# Reading an antibody interface on the Pseudomonas Immunity protein 63 domain-containing protein

Target, the Immunity protein 63 domain-containing protein from Pseudomonas: MEINSGEFDYVCSERGFEIYRRRTASLDELLYWIISSVAFKLASDYELANRIFGVDSRRLIFSKYISILGQVNEEWEKKASDEVKLILINAPYSDA

Starting antibody Fv, each chain numbered sequentially as shown: VH: EVQLQQSGAELVKPGASVKLSCTASGFTITFSFMHWVKQRPEQGLEWIGRIIPFFGDTRYDPKFQGKATITADTSSNSAYLQVSSLTSEDTAVYYCARSKPGTYALDYWGQGTSVTVSS VL: DIQMTQTTSSLSASLGDRVTISCRASQDVLIALNWYQQKPDGTVKLLIYYAKNLQSGVPSRFSGSGSGTDYSLTISNLEQEDVATYFCQQGYSQPLTFGGGTKLEIK

The predicted pose of the binder on its target:
């Protein structure tokens, strides 16, 4: 995470190798990216601990992800919900 | 048609790093879970880790934490594996693969990239 | 880590035979057990996912069964193209882990 000349860069790196980078002038959007990254890791851990046989793992991951963000900010809950809808248009749920 | 095309064979010296590429066609990696798997003849298949490009989220087998780095470039629809501080134990074929959505079954695999570490 | 064991490392059979390859997990994997075929040229394909589901494009002579810790892959009516190494893999927890493989040859 970097701050440059009135704009913010969200940088995810591992061992000095940049994984990805996003830029915004909005502090709210920067905070969303930071918190959503943490929320997604927490949601993924939650699913692993509560795995449901024969169910697309993303059902529980995305539900928990949206819920975590909604506990922080109602607008972020909506934003996360819209992102998940986009993902599901491209890769619908598939239960076994 | 789903395909994963990997970069060509590498001959590298101990202590160096190598970066392998995996380019997808027939789907976008942005919304997928992309995996890397190592195969040595005597060790069988070893899962290295995976990336979810949309979230920038990576997970690794602890044995490869610090050794391997998985990245993605959604604009080129490509995933990458960097292996650092190369030793003879890193000599292997490296596969990229996609998981079937919502599962950890690897439904499409690249052709593999041979990496040989020699002095 | 969940250890996956394929006790038979090599198997020899005749054309038309029915062969069964076994896989044992060190703990219950709740049918999150997948089977792969690796051809001699290195090409890898998913055959069976979630213990018994046939992947699209895979011939129906392949089938999977099992639950809990014990799983098997059955190939009926063995064909020359089935010469390959077969791996099981658990998808229940991370790290994902594979069995050691069973090499199938036609005698």
């Amino acid at each position: 995470m970097e701050i440059n000349s009135g704009e913010f860069d969200y940088v995810c790196s591992e061992r000095g190798f940049e994984i990805y980078r996003r830029r915004t002038a909005s502090l709210d959007e920067l905070l969303y990216w930071i918190i959503s990254s943490v929320a997604f890791k927490l949601a993924s851990d939650y699913e692993l601990a509560n795995r449901i046989f024969g169910v697309d793992s993303r059902r529980l991951i995305f539900s928990k992800y949206i819920s975590i963000l909604g506990q922080v900010n109602e607008e972020w809950e909506k934003k996360a919900s819209d992102e998940v809808k986009l993902i599901l248009i491209n890769a619908p749920y598939s239960d076994a | 048609e789903v395909q994963l095309q990997q970069s060509g064979a590498e001959l590298v010296k101990p202590g160096a790093s190598v970066k392998l590429s995996c380019t997808a066609s027939g789907f976008t990696i942005t919304f997928s879970f992309m995996h890397w798997v190592k195969q040595r003849p005597e060790q069988g298949l070893e899962w290295i880790g995976r990336i979810i490009p949309f979230f920038g989220d990576t997970r690794y087998d602890p044995k490869f934490q610090g050794k391997a780095t998985i990245t993605a470039d959604t604009s080129s629809n490509s995933a990458y594996l960097q292996v650092s501080s190369l030793t003879s134990e890193d000599t292997a074929v490296y596969y990229c693969a996609r998981s079937k959505p919502g599962t950890y079954a690897l439904d499409y695999w690249g052709q593999g990239t041979s990496v040989t570490v020699s002095s | 880590d969940i250890q996956m064991t394929q006790t038979t490392s090599s198997l020899s059979a005749s054309l038309g035979d029915r062969v069964t390859i076994s896989c044992r997990a060190s703990q219950d994997v709740l049918i999150a057990l997948n089977w792969y075929q690796q051809k001699p040229d290195g090409t890898v394909k998913l055959l069976i996912y979630y213990a018994k589901n046939l992947q699209s494009g895979v011939p129906s002579r392949f089938s999977g069964s099992g639950s809990g810790t014990d799983y098997s892959l059955t190939i009926s009516n063995l064909e020359q193209e089935d010469v390959a190494t077969y791996f099981c893999q658990q998808g229940y927890s991370q790290p994902l882990t594979f069995g050691g493989g069973t090499k199938l040859e036609i005698k």

Everything said here about binding, structures and outcomes alike, is computed rather than measured.

## 1. Heavy Y104F with light I31M

The first candidate changes two binder loops. In CDR-H3, heavy Y104F removes a hydroxyl and keeps the aromatic ring; in CDR-L1, light I31M exchanges a branched aliphatic side chain for a longer, flexible one. The starting design has no reliably modelled placement on the target, so neither old residue can be assigned a contact.

Predicted affinity is lower, and the parent sequence stays as it is. The new pose is no more trustworthy, so the contacts offer no explanation, and the two edits cannot be separated.

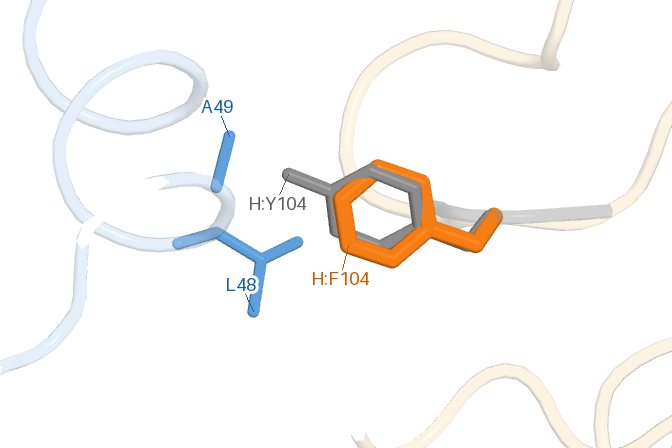
Heavy Y104F near target residues L48 and A49, with the old side chain in gray, the new one in orange and the target in blue; the old binder is laid onto the new pose. Dashes in these pictures mark polar contacts in a single prediction; only those that persist from model to model count as bonds in the text.

## 2. Heavy F54R with heavy Y104F

Heavy F54R puts a long, positively charged side chain in CDR-H2 where the parent sequence has a flat, greasy one. Heavy Y104F in CDR-H3 accompanies it. Neither parent residue has a dependable modelled contact.

This candidate also has lower predicted affinity and is not carried forward. The model still cannot place the binder with confidence. Arginine is costlier to bury than phenylalanine, which may matter here, but no contact confirms it.

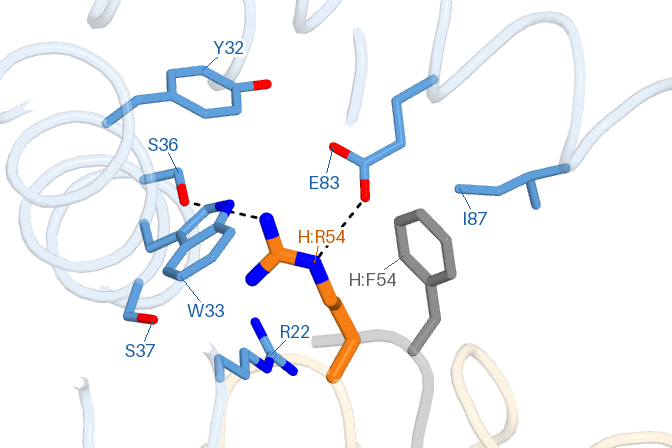
Heavy F54R, shown with target residues R22, Y32, W33, S36, S37, E83 and I87.

## 3. Heavy F31W with light L30E

Heavy F31W enlarges an aromatic side chain in CDR-H1, while light L30E replaces a hydrophobic residue in CDR-L1 with an acidic one. What F31 and L30 touch in the parent sequence remains unresolved.

Predicted affinity drops, so the parent sequence is kept. With the interface still uncertain, it is impossible to say whether the larger ring, the new negative charge or both are responsible.

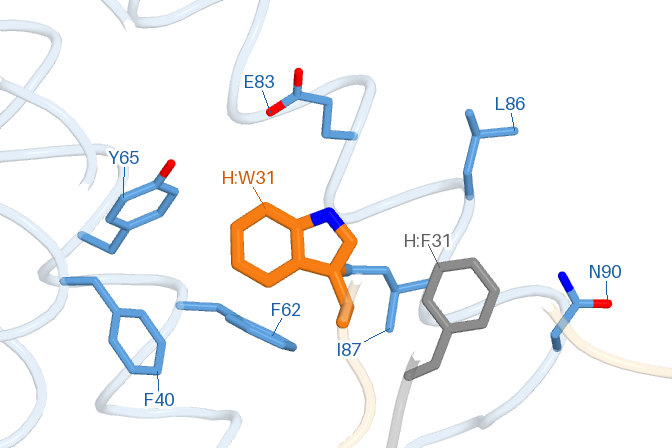
Heavy F31W, shown with target residues F40, F62, Y65, E83, L86, I87 and N90.

## 4. Heavy D57T with light I31M

In CDR-H2, heavy D57T trades a negatively charged side chain for a neutral one that can still hydrogen-bond. Light I31M returns in CDR-L1. The parent contacts at both positions are undefined.

The result is lower predicted affinity, and neither edit is kept. No reliable contacts emerge. The loss of negative charge at heavy 57 could matter if a basic target residue lies opposite, but this candidate alone cannot show that.

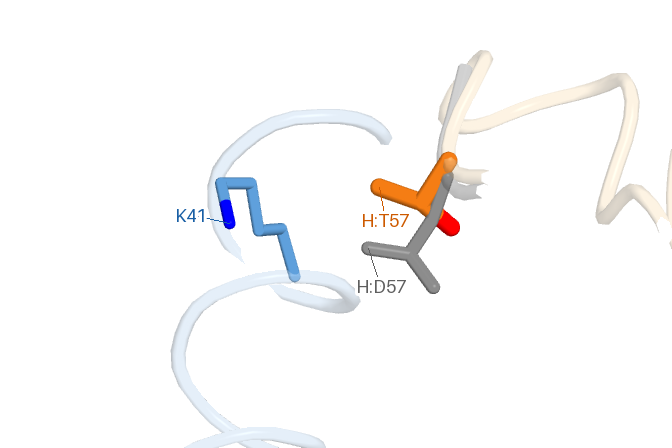
Heavy D57T near target residue K41, with the old binder laid onto the new pose.

## 5. Heavy G102Q with light Y50F

Heavy G102Q gives a bare CDR-H3 position a long polar side chain. Light Y50F, in CDR-L2, removes a hydroxyl but preserves the ring. Again, the parent sequence provides no firm contacts for comparison.

Predicted affinity is lower than the parent's, which therefore stands. The candidate's own pose is equally uncertain, and nothing in it tells the effect of the added amide from that of the lost hydroxyl.

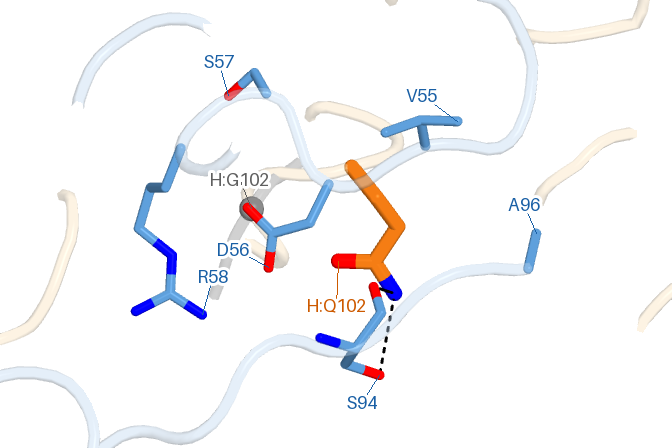
Heavy G102Q, shown with target residues V55, D56, S57, R58, S94 and A96.

## 6. Heavy G56R with heavy G102N

Two glycines gain side chains. Heavy G56R adds a long cationic group to CDR-H2, and heavy G102N adds a compact amide to CDR-H3. Neither glycine has a trustworthy contact beforehand.

Predicted affinity is higher, and both edits enter the parent sequence. The interface is now modelled with confidence: heavy R56 packs against target Y20, though it lies near the like-charged target R22, while heavy N102 packs against target D56 and hydrogen-bonds to the backbone of target S94. A plausible reason is that side chains now reach the target where glycine has none, but the gain belongs to the pair.

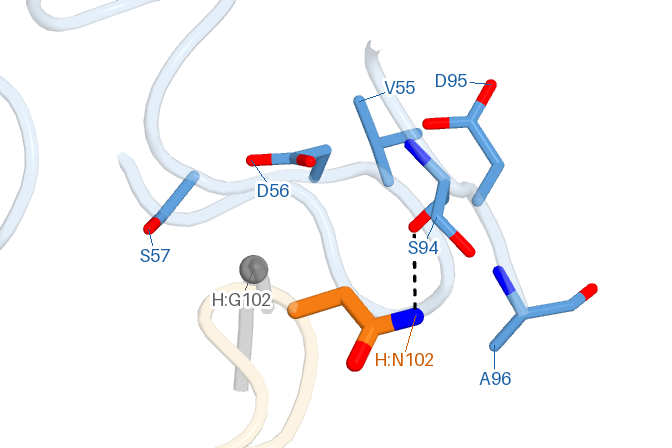
Heavy G102N with target residues V55, D56, S57, S94, D95 and A96, the old binder laid onto the new pose.

## 7. Heavy R56G with heavy Y104T

Heavy R56G restores glycine in CDR-H2, giving up the packing on target Y20 and the proximity to R22. Heavy Y104T shrinks a CDR-H3 aromatic that, in the parent sequence, packs on target R51 and hydrogen-bonds to R51 and S57.

Predicted affinity is much lower, and the parent sequence is retained. The confident placement disappears too, leaving no dependable contacts for G56 or T104. Losing two large side chains probably leaves too little contact surface, although the share due to each is unknown.

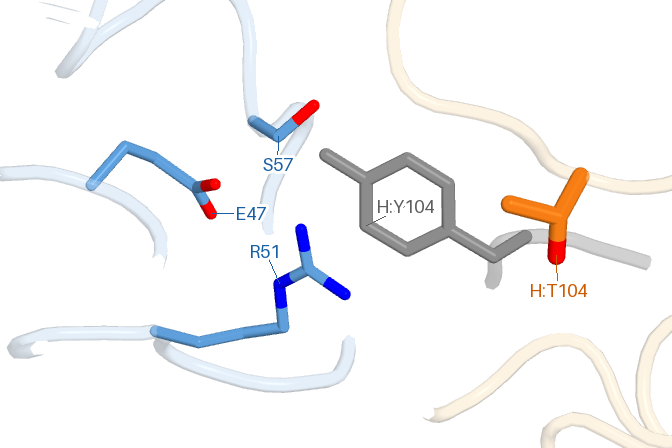
Heavy Y104T, shown with target residues E47, R51 and S57.

## 8. Heavy R56G with heavy D57T

Neighboring CDR-H2 residues change together. Heavy R56G again removes the side chain that packs on target Y20 near R22. Heavy D57T replaces an aspartate that packs on target F40 and forms a salt bridge with K41.

The candidate has much lower predicted affinity and is set aside. Neither replacement can be placed reliably. Threonine is neutral and cannot form the salt bridge to K41, a likely contributor, but the simultaneous loss of R56 prevents a clean assignment.

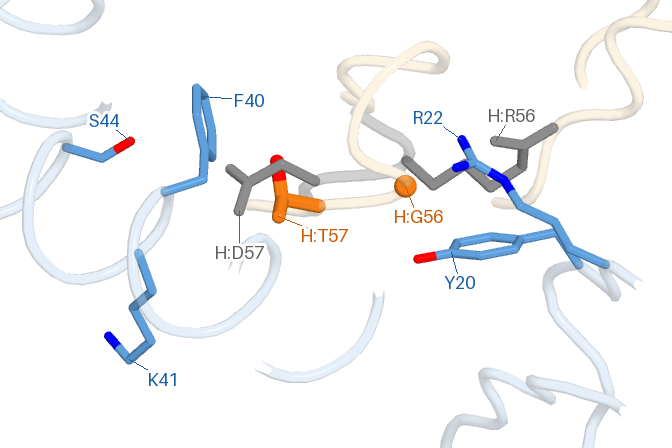
Heavy D57T and heavy R56G, shown with target residues Y20, R22, F40, K41 and S44.

## 9. Heavy F33Y with heavy F54P

Heavy F33Y adds a hydroxyl to a CDR-H1 ring that packs on target R58. Heavy F54P substitutes a smaller, rigid residue for a CDR-H2 phenylalanine that packs on target E83 and I87.

Predicted affinity is higher, and both edits are carried forward. Y33 now hydrogen-bonds to target S57 instead of packing on R58; P54 keeps only the I87 contact. Elsewhere, heavy F31 gains packing on A91, heavy D57 a hydrogen bond to S44, and heavy N102 packing on A96. Heavy R59 loses its bond to the backbone of K41, and light Y50 its packing on A96. The new hydroxyl's polar partner may help, but the benefit is shared between the edits.

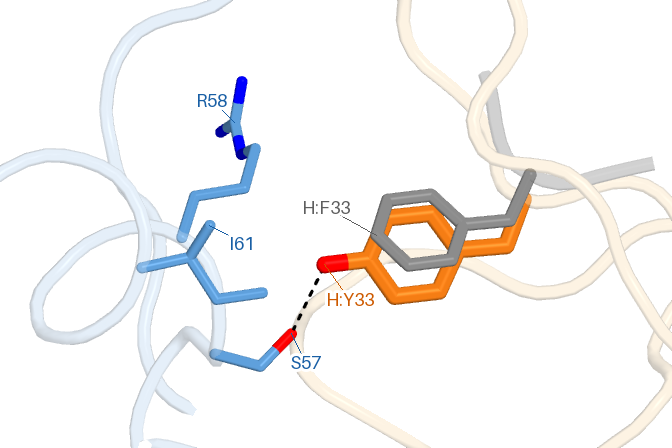
Heavy F33Y, shown with target residues S57, R58 and I61.

## 10. Heavy I52F with heavy P101K

Heavy I52F enlarges a CDR-H2 side chain that packs on target F40. Heavy P101K puts a long cationic chain into CDR-H3 in place of a proline that packs on target R58 and whose backbone hydrogen-bonds with S57, including S57's own backbone.

Predicted affinity is much lower; the parent sequence survives unchanged. Neither new residue has a confidently modelled contact. Lysine near R58 would bring like charges together, a possible penalty, but the larger ring at heavy 52 could equally contribute.

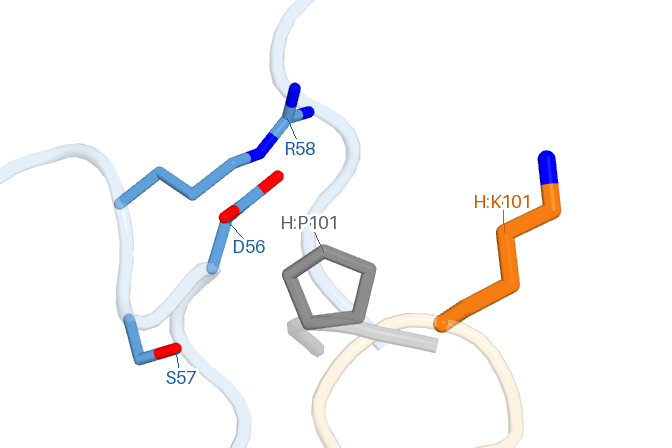
Heavy P101K with target residues D56, S57 and R58, the variant laid onto the earlier design's pose.

## 11. Heavy R56S with heavy Y104F

Heavy R56S shortens the CDR-H2 side chain that packs on target Y20 and removes its charge. Heavy Y104F takes the hydroxyl from a CDR-H3 tyrosine that hydrogen-bonds to target E47 and R51 and packs on R51 and S57.

Predicted affinity is lower, so neither edit is adopted. The binder settles into a different pose, in which S56 has no lasting target contact and F104 makes only marginal contact with E77. Serine's shorter reach may weaken the hold on this surface, but the altered pose and paired edits leave the cause open.

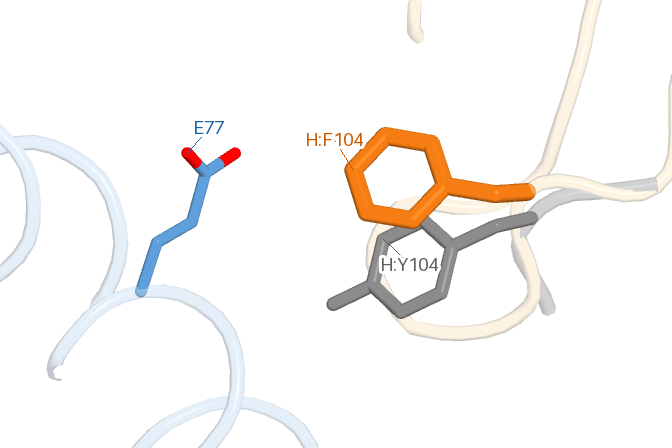
Heavy Y104F near target residue E77, with the old binder laid onto the new pose.

## 12. Light L30E with light G91N

Both edits are in the light chain. Light L30E makes a CDR-L1 position acidic where leucine has only a faint contact with target F53. Light G91N adds a polar side chain in CDR-L3, where glycine only grazes target R51.

Predicted affinity is higher, and the pair joins the parent sequence. E30 makes no lasting contact, whereas N91 hydrogen-bonds to R51 through its backbone, not its new side chain. Light Y50 also gains packing on G54. Little hydrophobic contact is lost at position 30, which may be why glutamate is tolerated; the individual contributions remain unresolved.

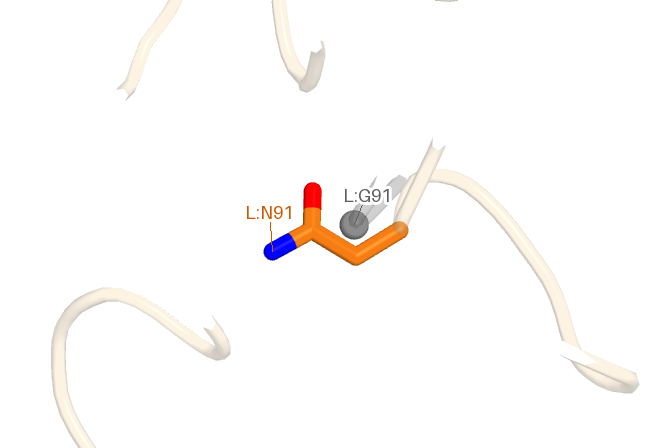
Light G91N, with no target residue close enough to be drawn.

## 13. Heavy R59N

This candidate has a single edit, in CDR-H2. Heavy R59N replaces a long cation that hydrogen-bonds to target S44 and forms a salt bridge with D45 with a shorter, neutral amide.

Predicted affinity is higher, and N59 becomes part of the parent sequence. It hydrogen-bonds to target K41. Since an apparently favorable salt bridge disappears, the contact list does not explain the gain; one possibility is that arginine sits uncomfortably close to the positive charge of K41, which neutral asparagine avoids.

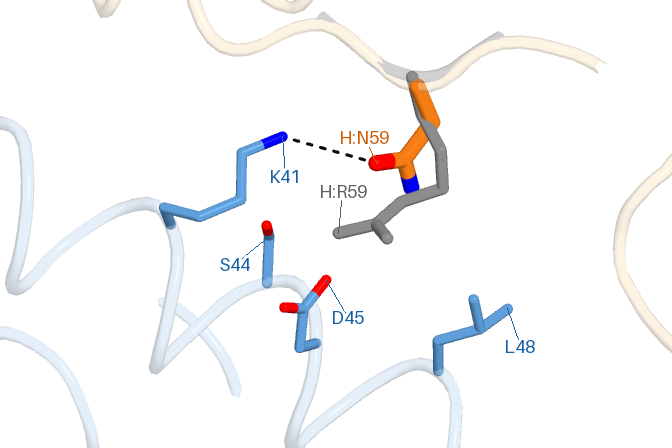
Heavy R59N, shown with target residues K41, S44, D45 and L48.

## 14. Heavy F31W with heavy P54R

Heavy F31W enlarges a CDR-H1 ring that packs on target I87, N90 and A91. Heavy P54R introduces a long cation in CDR-H2, where proline now has no stable target contact.

Predicted affinity is lower, and the parent sequence remains. W31 packs on F40, F62 and I87, while R54 forms a salt bridge with E83. However, heavy F55 loses its packing on F62 and I87. The bulkier tryptophan may be crowding F55 out of this greasy patch, a cost the new salt bridge does not visibly repay.

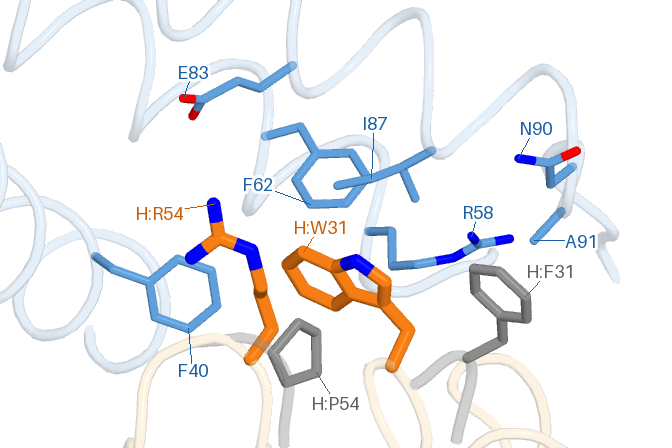
Heavy F31W and heavy P54R, shown with target residues F40, R58, F62, E83, I87, N90 and A91.

## 15. Heavy Y104F with light N53K

Heavy Y104F removes the hydroxyl from a CDR-H3 residue that hydrogen-bonds to and packs on target R51. Light N53K places a longer, cationic side chain in CDR-L2, where asparagine has no persistent contact.

Predicted affinity is essentially unchanged, and the parent sequence is kept. F104 loses the hydrogen bond but packs on R51 and S57; K53 just reaches A96, and light I31 gains packing on F53. The retained aromatic ring may compensate for the missing hydroxyl, though the second edit clouds that reading.

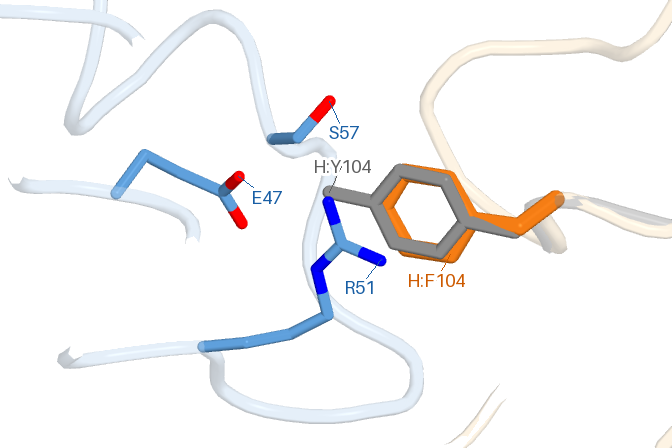
Heavy Y104F, shown with target residues E47, R51 and S57.

## 16. Heavy D57V

Heavy D57V is tested alone. In the parent sequence this CDR-H2 aspartate packs on target F40 and K41, forms a salt bridge with K41 and hydrogen-bonds to S44; valine is similar in size but uncharged and nonpolar.

Predicted affinity is much lower, and D57 stays. V57 still packs on F40 and K41 but loses both polar interactions. Heavy R56 also loses a hydrogen bond to Y20, and heavy N59 its bond to K41. Packing alone evidently does not replace aspartate's charge and polarity in the model.

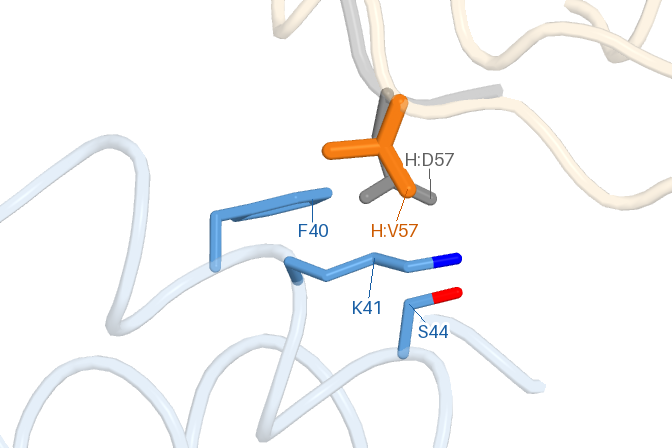
Heavy D57V, shown with target residues F40, K41 and S44.

## The final design

The best design overall is the parent sequence left standing after heavy D57V. It carries heavy F33Y, F54P, G56R, R59N and G102N, plus light L30E and G91N. Its predicted affinity is far higher than the starting design's, and its interface is modelled with confidence.

Final antibody Fv: VH: EVQLQQSGAELVKPGASVKLSCTASGFTITFSYMHWVKQRPEQGLEWIGRIIPPFRDTNYDPKFQGKATITADTSSNSAYLQVSSLTSEDTAVYYCARSKPNTYALDYWGQGTSVTVSS VL: DIQMTQTTSSLSASLGDRVTISCRASQDVEIALNWYQQKPDGTVKLLIYYAKNLQSGVPSRFSGSGSGTDYSLTISNLEQEDVATYFCQQNYSQPLTFGGGTKLEIK

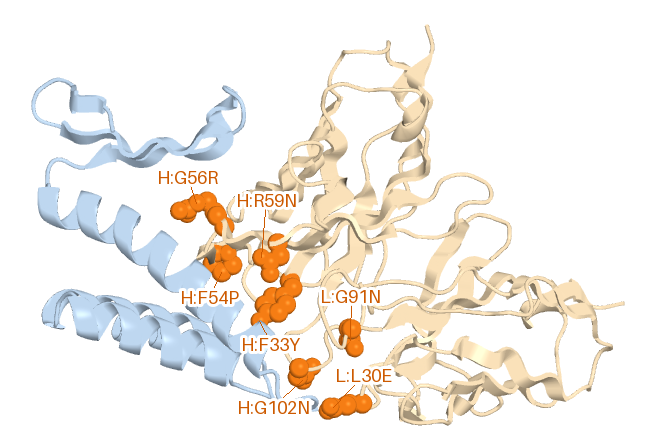
The whole final complex, with the target in pale blue, the binder in pale orange and the side chains that differ from the start as orange spheres.

## What this target wants from a binder

The predictions favor a heavy-chain-led interface. Its clearest requirement is an acid at heavy 57, facing target K41 and S44: the valine edit isolates a large loss, and both threonine candidates also fare worse. Beside it, the neutral amide at heavy 59 is favored over arginine.

Heavy F31, I52 and F55 supply hydrophobic contact to the patch around target F40, F62 and I87. Tryptophan at heavy 31 appears only in candidates with lower predicted affinity, always with another edit, so extra bulk there deserves caution.

At heavy 104, an aromatic ring beside target R51 looks useful. Phenylalanine ranges from neutral to unfavorable in mixed company, and threonine accompanies a large loss. Heavy Y33 and N102 offer polar contacts to target S57 and S94, and heavy R56 reaches Y20, but their benefits were never isolated. P101 contacts S57 and R58; lysine there is a doubtful choice.

The light chain adds support around target F53 and G54, chiefly through A32, Y50 and Y92. Overall, the predictions favor keeping the acid opposite K41, matching greasy surface with well-fitted hydrophobic side chains, and avoiding edits that trade established contacts for bulk or misplaced charge.